# Tuning a helical minibinder against a bacterial YlbF family regulator

Target, a YlbF family regulator: MDTRVEAQKLAKEVFVKLLECGTEIDEYYRKYRELRLLEDKSPSFQTALINVEHAFFMVVQSMNILKEQLKLLEVAAKKQEIE

Starting minibinder, 65 residues: MSEVQKIKLALLEMAIGLLGMIIRTKENVEENGGGSPSAKEIAKILEKLQSRIIEIIKIVIKELN

The predicted pose of the binder on its target:
Amino acid sequence: MDTRVEAQKLAKEVFVKLLECGTEIDEYYRKYRELRLLEDKSPSFQTALINVEHAFFMVVQSMNILKEQLKLLEVAAKKQEIE
Amino acid sequence: MSEVQKIKLALLEMAIGLLGMIIRTKENVEENGGGSPSAKEIAKILEKLQSRIIEIIKIVIKELN
Repeated sequence: MDTRVEAQKLAKEVFVKLLECGTEIDEYYRKYRELRLLEDKSPSFQTALINVEHAFFMVVQSMNILKEQLKLLEVAAKKQEIE
Repeated sequence: MSEVQKIKLALLEMAIGLLGMIIRTKENVEENGGGSPSAKEIAKILEKLQSRIIEIIKIVIKELN
């Protein structure tokens, strides 16, 4: 099977999955923000929430880096097509 | 190994790394979230993301030789 076709198929399939993750993240993040505004808690609780939120954003950033790798896969697949 | 296959392996490594980060963040939420409603929302999305990333890892593995 042509590795170029497989690479394009892989990139498209994974990209769709990441778009679905992004939609779910947006939904839950909006709800989190609403709940966070209602919580008026001790300084130790606020520090714990900030740590949780920061770790969550690192997950989101890692997903964005995966999206960039999919672009590199498509570029590599196109280079093999020319030959 | 072709450039395409090197990138496929990089995708796999990054997806596995992301899965590990998700698992560690879930542990952080359990230890530090105090059972609050806002921490529970983060836990819910992390559980969903874990499932989605496992699906992606399976897809990438299937496409490797």

The site was an almost entirely helical surface. Binder helix 1 ran along the target from Ala55 to Gln80, while helix 2 followed the stretch from Glu6 to Leu35, where hydrophobic and charged side chains intermingle. All structures and effects on binding described here were computed rather than measured. Each design was made from, and compared with, the best one so far, called the baseline.

## Aliphatic contacts on both helices

I7L changed a helix 1 residue that rested against target Leu72 and Leu73. Carrying it, the binder was predicted to interact about as strongly as the baseline, which stayed in place. Leu7 kept both contacts and added a backbone hydrogen bond with target Gln69, suggesting that either isomer fit.

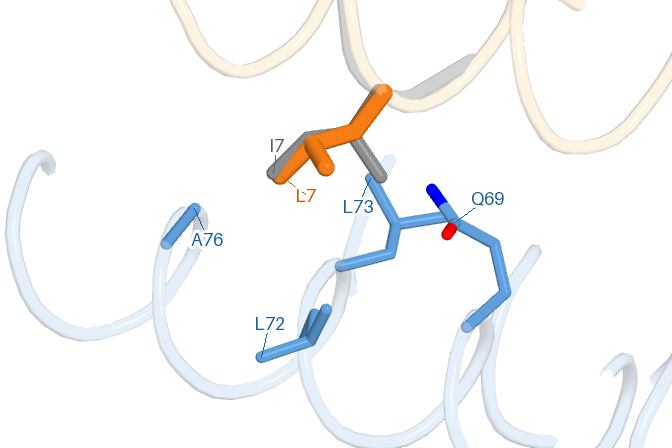
I7L beside target Gln69, Leu72 and Leu73, with the old side chain gray, the new one orange and target residues blue. Each close-up shows one of several predicted models, with close polar atoms joined by dashes; the text goes by what most predictions agree on, which may be fewer bonds.

I45N replaced a helix 2 isoleucine lying against target Glu24 and Tyr28. The prediction was a worse binder. Asn45 could not be placed with confidence, so lost hydrophobic packing is only a possible explanation.

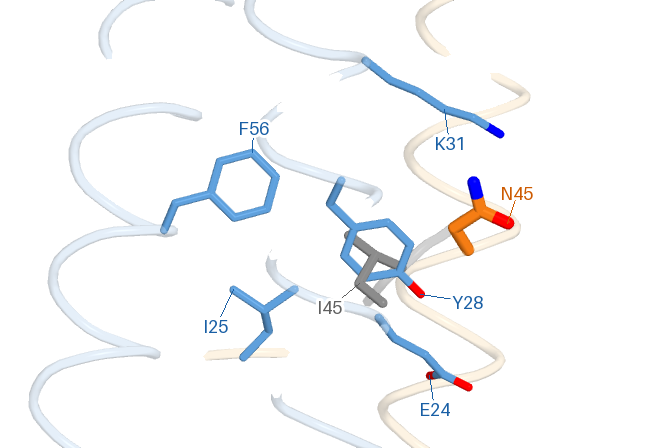
I45N with target Glu24, Tyr28 and Lys31.

L11M altered a helix 1 residue touching target Gln69 and Leu70. This variant was predicted to bind far more strongly and became the baseline. Met11 retained those neighbors and reached target Leu66, perhaps because its longer, flexible chain followed the surface better. Helix 2 also gained contacts with target Leu35 and Phe56.

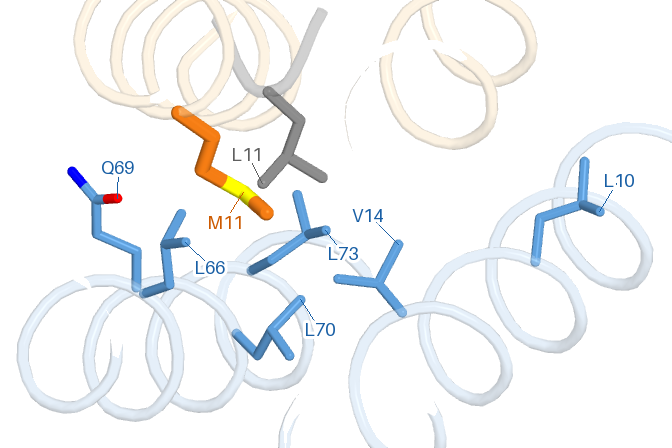
L11M among target Leu66, Gln69 and Leu70.

One turn along, M14E put a charge where methionine had met target Ile65, Leu66 and Gln69. The modelled interaction was much stronger, and the mutation joined L11M in the baseline. Glu14 still lay against Ile65 and Leu66 and now hydrogen-bonded to target Ser62. Its carbon stem likely preserved packing while its carboxylate gave the hydroxyl a partner.

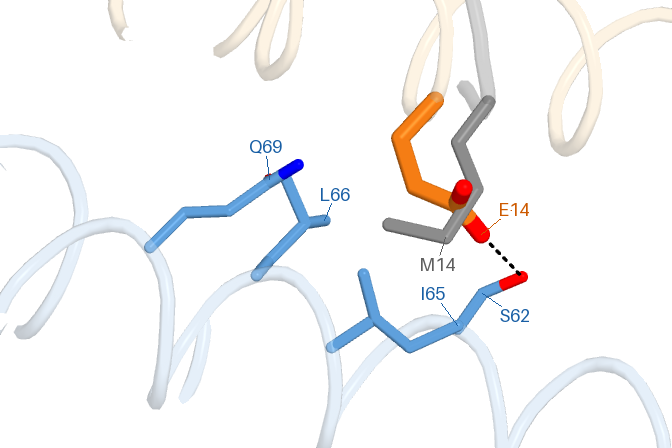
M14E with target Ser62, Ile65 and Leu66.

## Along helix 2

E63I removed a binder charge that sat against target Leu10, close to the like charges of Glu6 and Glu13. The design was computed to be a worse binder. Ile63 touched only Leu10, and binder Lys8 lost its contact with that residue. Any relief from repulsion was apparently outweighed, possibly because a branched hydrocarbon suited these charged surroundings poorly.

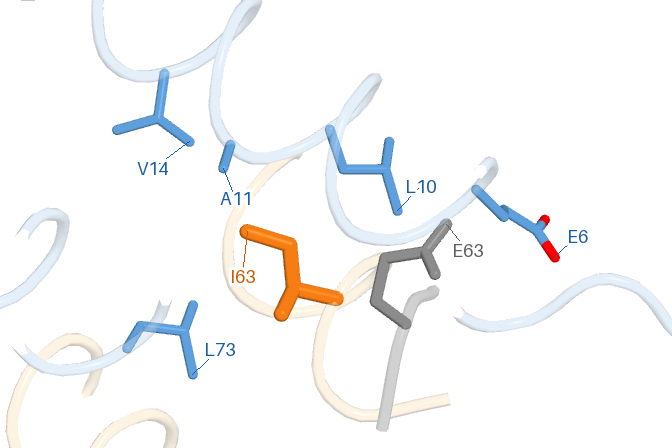
E63I near target Glu6 and Leu10.

I42Y enlarged a residue nestled among target Tyr28, Lys31, Leu35 and Val52. The variant was expected to bind less strongly. Tyr42 reached target Leu49 and hydrogen-bonded to target Glu39, but left Lys31, and binder Ser38, Glu41 and Leu46 lost contacts too. The ring may have displaced its neighbors.

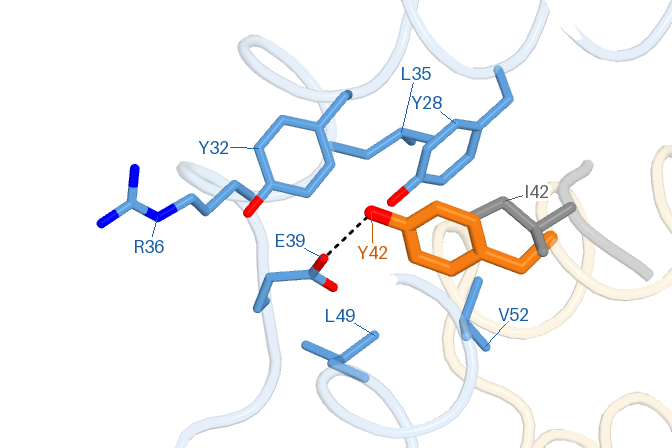
I42Y among target Tyr28, Leu35, Glu39 and Val52.

R52Q+I53V changed an arginine that touched target Cys21 and formed salt bridges with Glu20 and Glu24, along with an isoleucine that grazed target Cys21 and Met63. With both mutations, the predicted interaction roughly matched the baseline, and neither was kept. Gln52 lay against Glu20 and Cys21, while Val53 made no lasting contact. A new salt bridge from binder Lys48 to target Glu24 may have offset those lost.

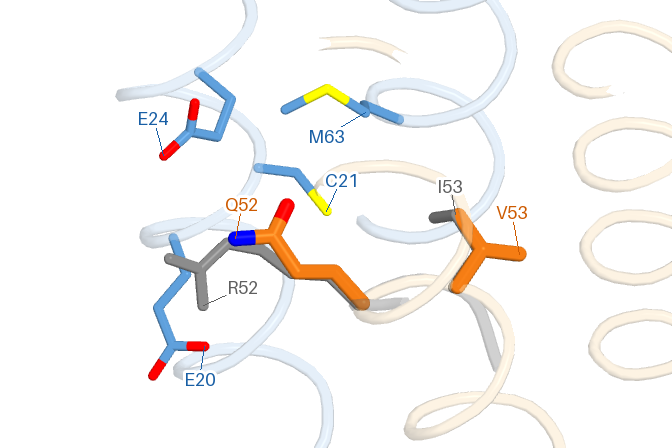
R52Q+I53V with target Glu20, Cys21, Glu24 and Met63.

V60N made a residue polar where it only brushed target Leu10 and Val14. The calculation pointed to a poorer binder. Asn60 brushed the same residues, so its own contacts did not explain the result. Asparagine's low helix propensity might have contributed.

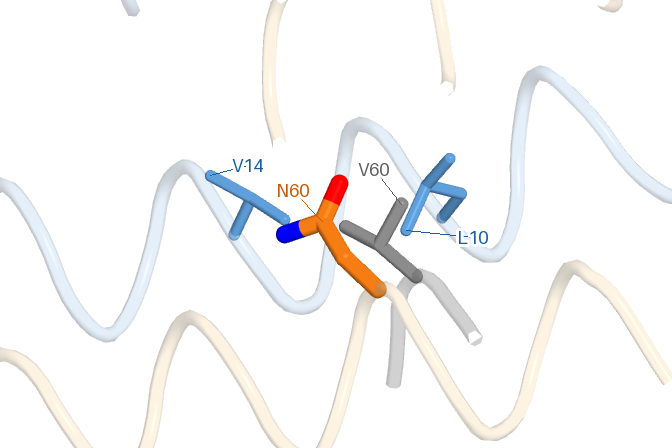
V60N near target Leu10 and Val14.

R52M took away the arginine's salt bridges to target Glu20 and Glu24, this time as a single mutation. The variant was predicted to bind more weakly. Met52 settled against target Cys21 and Ile25, touching neither glutamate. Since glutamine had been tolerated alongside I53V, this acidic patch seemed to prefer a polar partner, though not necessarily a charged one.

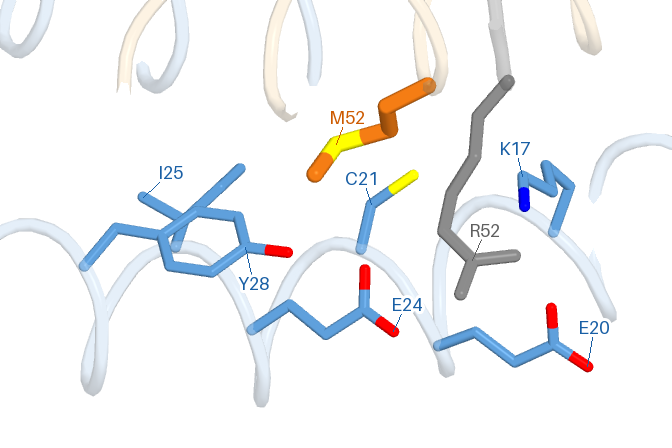
R52M with target Glu20, Cys21, Glu24 and Ile25.

## The face of helix 1

K8L replaced a lysine lying across target Leu10 and Leu73. With leucine there, the modelled interaction was weaker than the baseline's. Leu8 kept the same partners, leaving no clear local explanation, although distant contacts shifted. Hydrophobic neighbors alone were evidently a poor guide to this position.

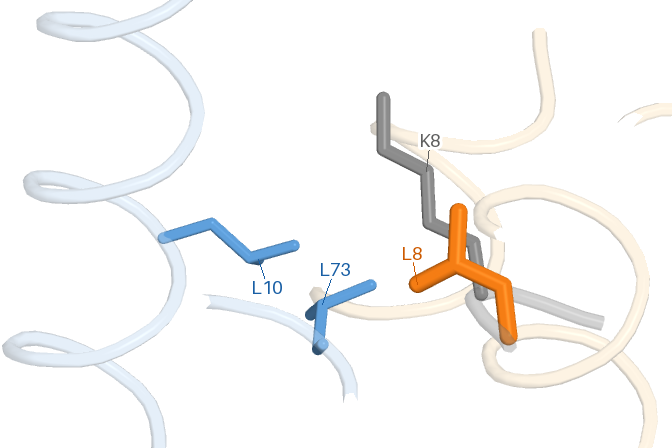
K8L beside target Leu10 and Leu73.

L18A shortened a side chain that met target Val59 and Ser62. The predicted result was a worse binder. Ala18 no longer reached Val59 and scarcely met Ser62, probably leaving the middle of the interface underfilled.

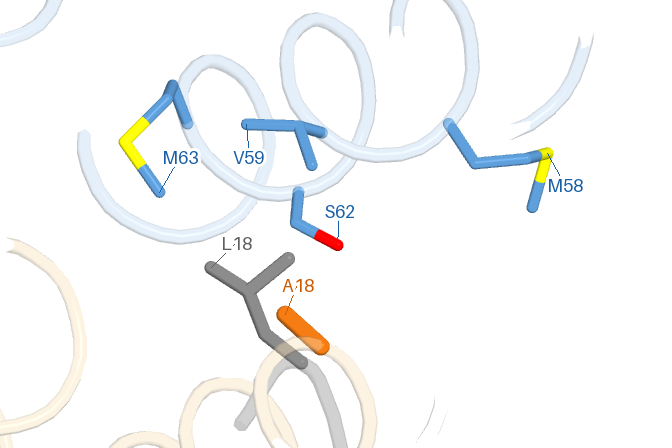
L18A opposite target Val59 and Ser62.

T25I exchanged a small polar residue facing target Ala55 for a larger hydrophobic one. This variant was expected to bind far less strongly. Ile25 still touched Ala55, but binder Met21 no longer did. The extra bulk may have held the helices apart, though the modest contact changes hardly accounted for so large a drop.

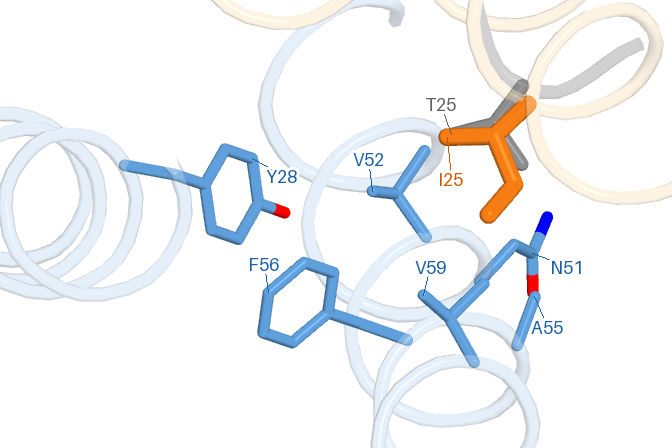
T25I with target Asn51, Val52 and Ala55.

## The helix ends and nearby positions

E63R reversed the binder's charge beside target Glu6, Leu10 and Glu13. The computed interaction was about equal to that of the baseline, which was retained. Arg63 lay against target Lys9 and Leu10 and formed a salt bridge with Glu13. As with E63I, removing the like charge did not suffice, and the positive Lys9 may have offset the new pairing.

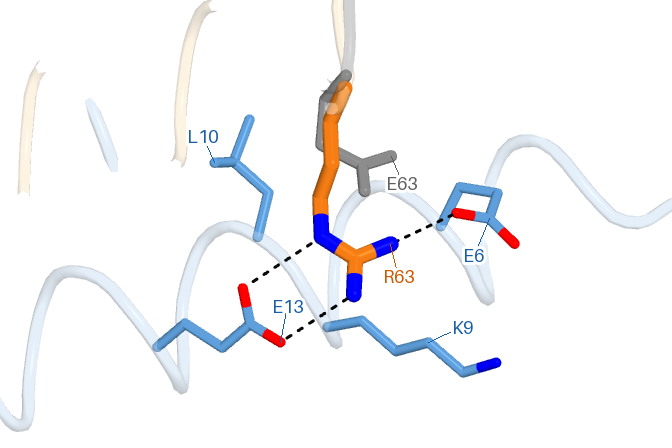
E63R with target Glu6, Lys9, Leu10 and Glu13.

S38Q+E63Y altered both ends of helix 2. Binder Ser38 had hydrogen-bonded to target Glu34 and touched Leu35, while Glu63 had rested on target Leu10 near Glu6 and Glu13. The design was predicted to be a better binder and became the baseline. Gln38 traded the hydrogen bond for packing against target Glu34, Leu35 and Leu38. Tyr63 spread over target Glu6, Lys9, Leu10 and Glu13 and hydrogen-bonded to Glu13, which also gained a salt bridge from binder Lys62. Broader coverage at the ends plausibly helped, but neither mutation was tested alone.

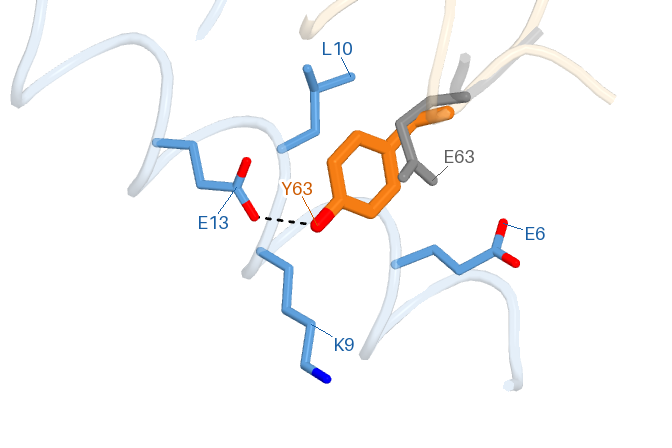
E63Y with target Glu6, Lys9, Leu10 and Glu13.

V4L lengthened a residue near the start of helix 1 that touched target Thr3, Ala76 and Ala77. The variant was predicted to bind about as strongly and was not carried forward. Leu4 swapped Thr3 for target Leu73, apparently an even exchange.

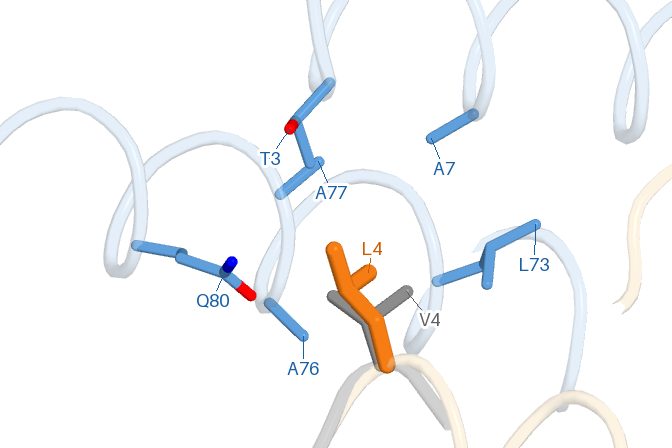
V4L near target Thr3, Leu73, Ala76 and Ala77.

S36V+I56K changed a loop serine that skimmed target Leu35 and Leu38, and a helix 2 isoleucine seated on target Val14, Lys17 and Leu18. Carrying both, the binder formed a far weaker modelled interaction. Val36 reached target Phe45, while Lys56 left Val14 and Leu18 and lay against Lys17 and Cys21. Losing hydrophobic packing and placing a positive charge beside Lys17 was a plausible cause, but the two mutations' effects could not be separated.

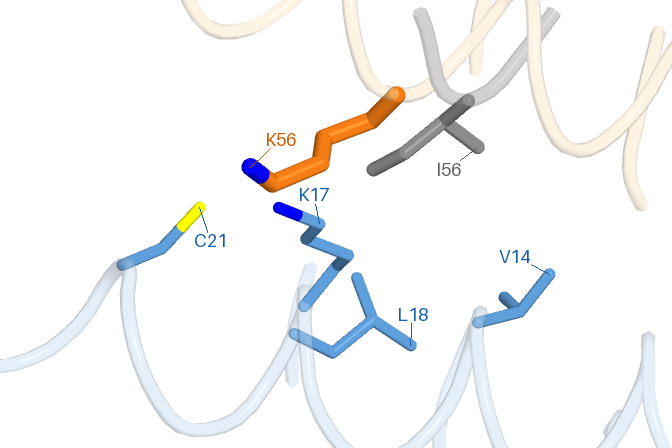
I56K among target Val14, Lys17, Leu18 and Cys21.

A10M extended a helix 1 alanine that hardly reached target Gln69. The change was predicted to be roughly neutral, and the baseline stood. Met10 made the same glancing contact, suggesting that its added length found nothing to pack against.

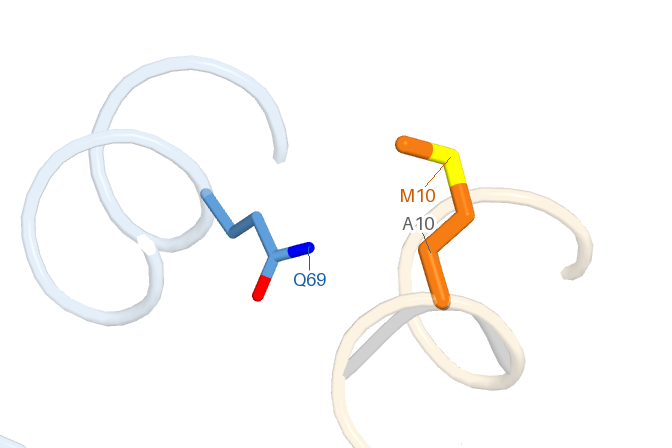
A10M beside target Gln69.

## What this target wants from a binder

The best design carried L11M+M14E+S38Q+E63Y. Its interface was modelled with confidence, and it was predicted to bind far more strongly than the start.

Final sequence: MSEVQKIKLAMLEEAIGLLGMIIRTKENVEENGGGSPQAKEIAKILEKLQSRIIEIIKIVIKYLN

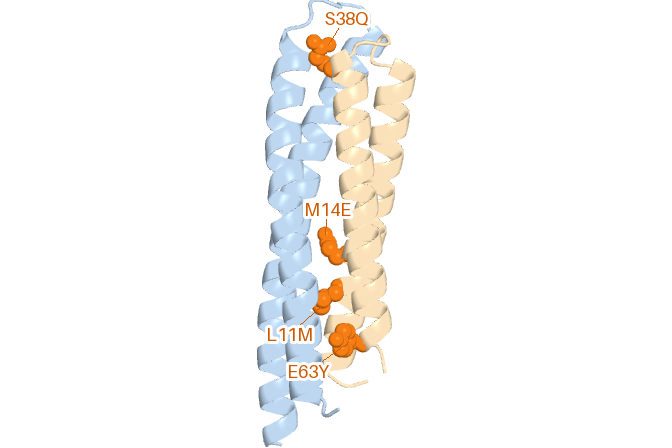
The final complex, with the target pale blue, the binder pale orange and side chains that differ from the start as orange spheres.

On binder helix 1, where the largest gains arose, the predictions favor a flexible hydrophobic Met11 against target Leu66, Gln69 and Leu70, and a Glu14 that both packs and hydrogen-bonds to target Ser62. They also favor keeping Lys8, the bulk of Leu18 over target Val59, and a small Thr25 opposite target Ala55.

On helix 2, they favor isoleucine at positions 42 and 45, probably also at 56, and valine at 60. Position 52 appears to need a long polar side chain facing target Glu20 and Glu24. Gln38 and Tyr63 are favored together at the ends.

The predictions argue against enlarging binder Thr25 to isoleucine or Ile42 to tyrosine, trimming Leu18, placing asparagine at 45 or 60, and combining S36V with I56K. They also disfavor the nonpolar replacements tried at 8, 52 and 63. Positions 4, 7 and 10 tolerated other hydrophobic side chains without benefit. Across the site, a new hydrogen bond or salt bridge did not reliably improve predicted binding, so each is best weighed against the packing around it.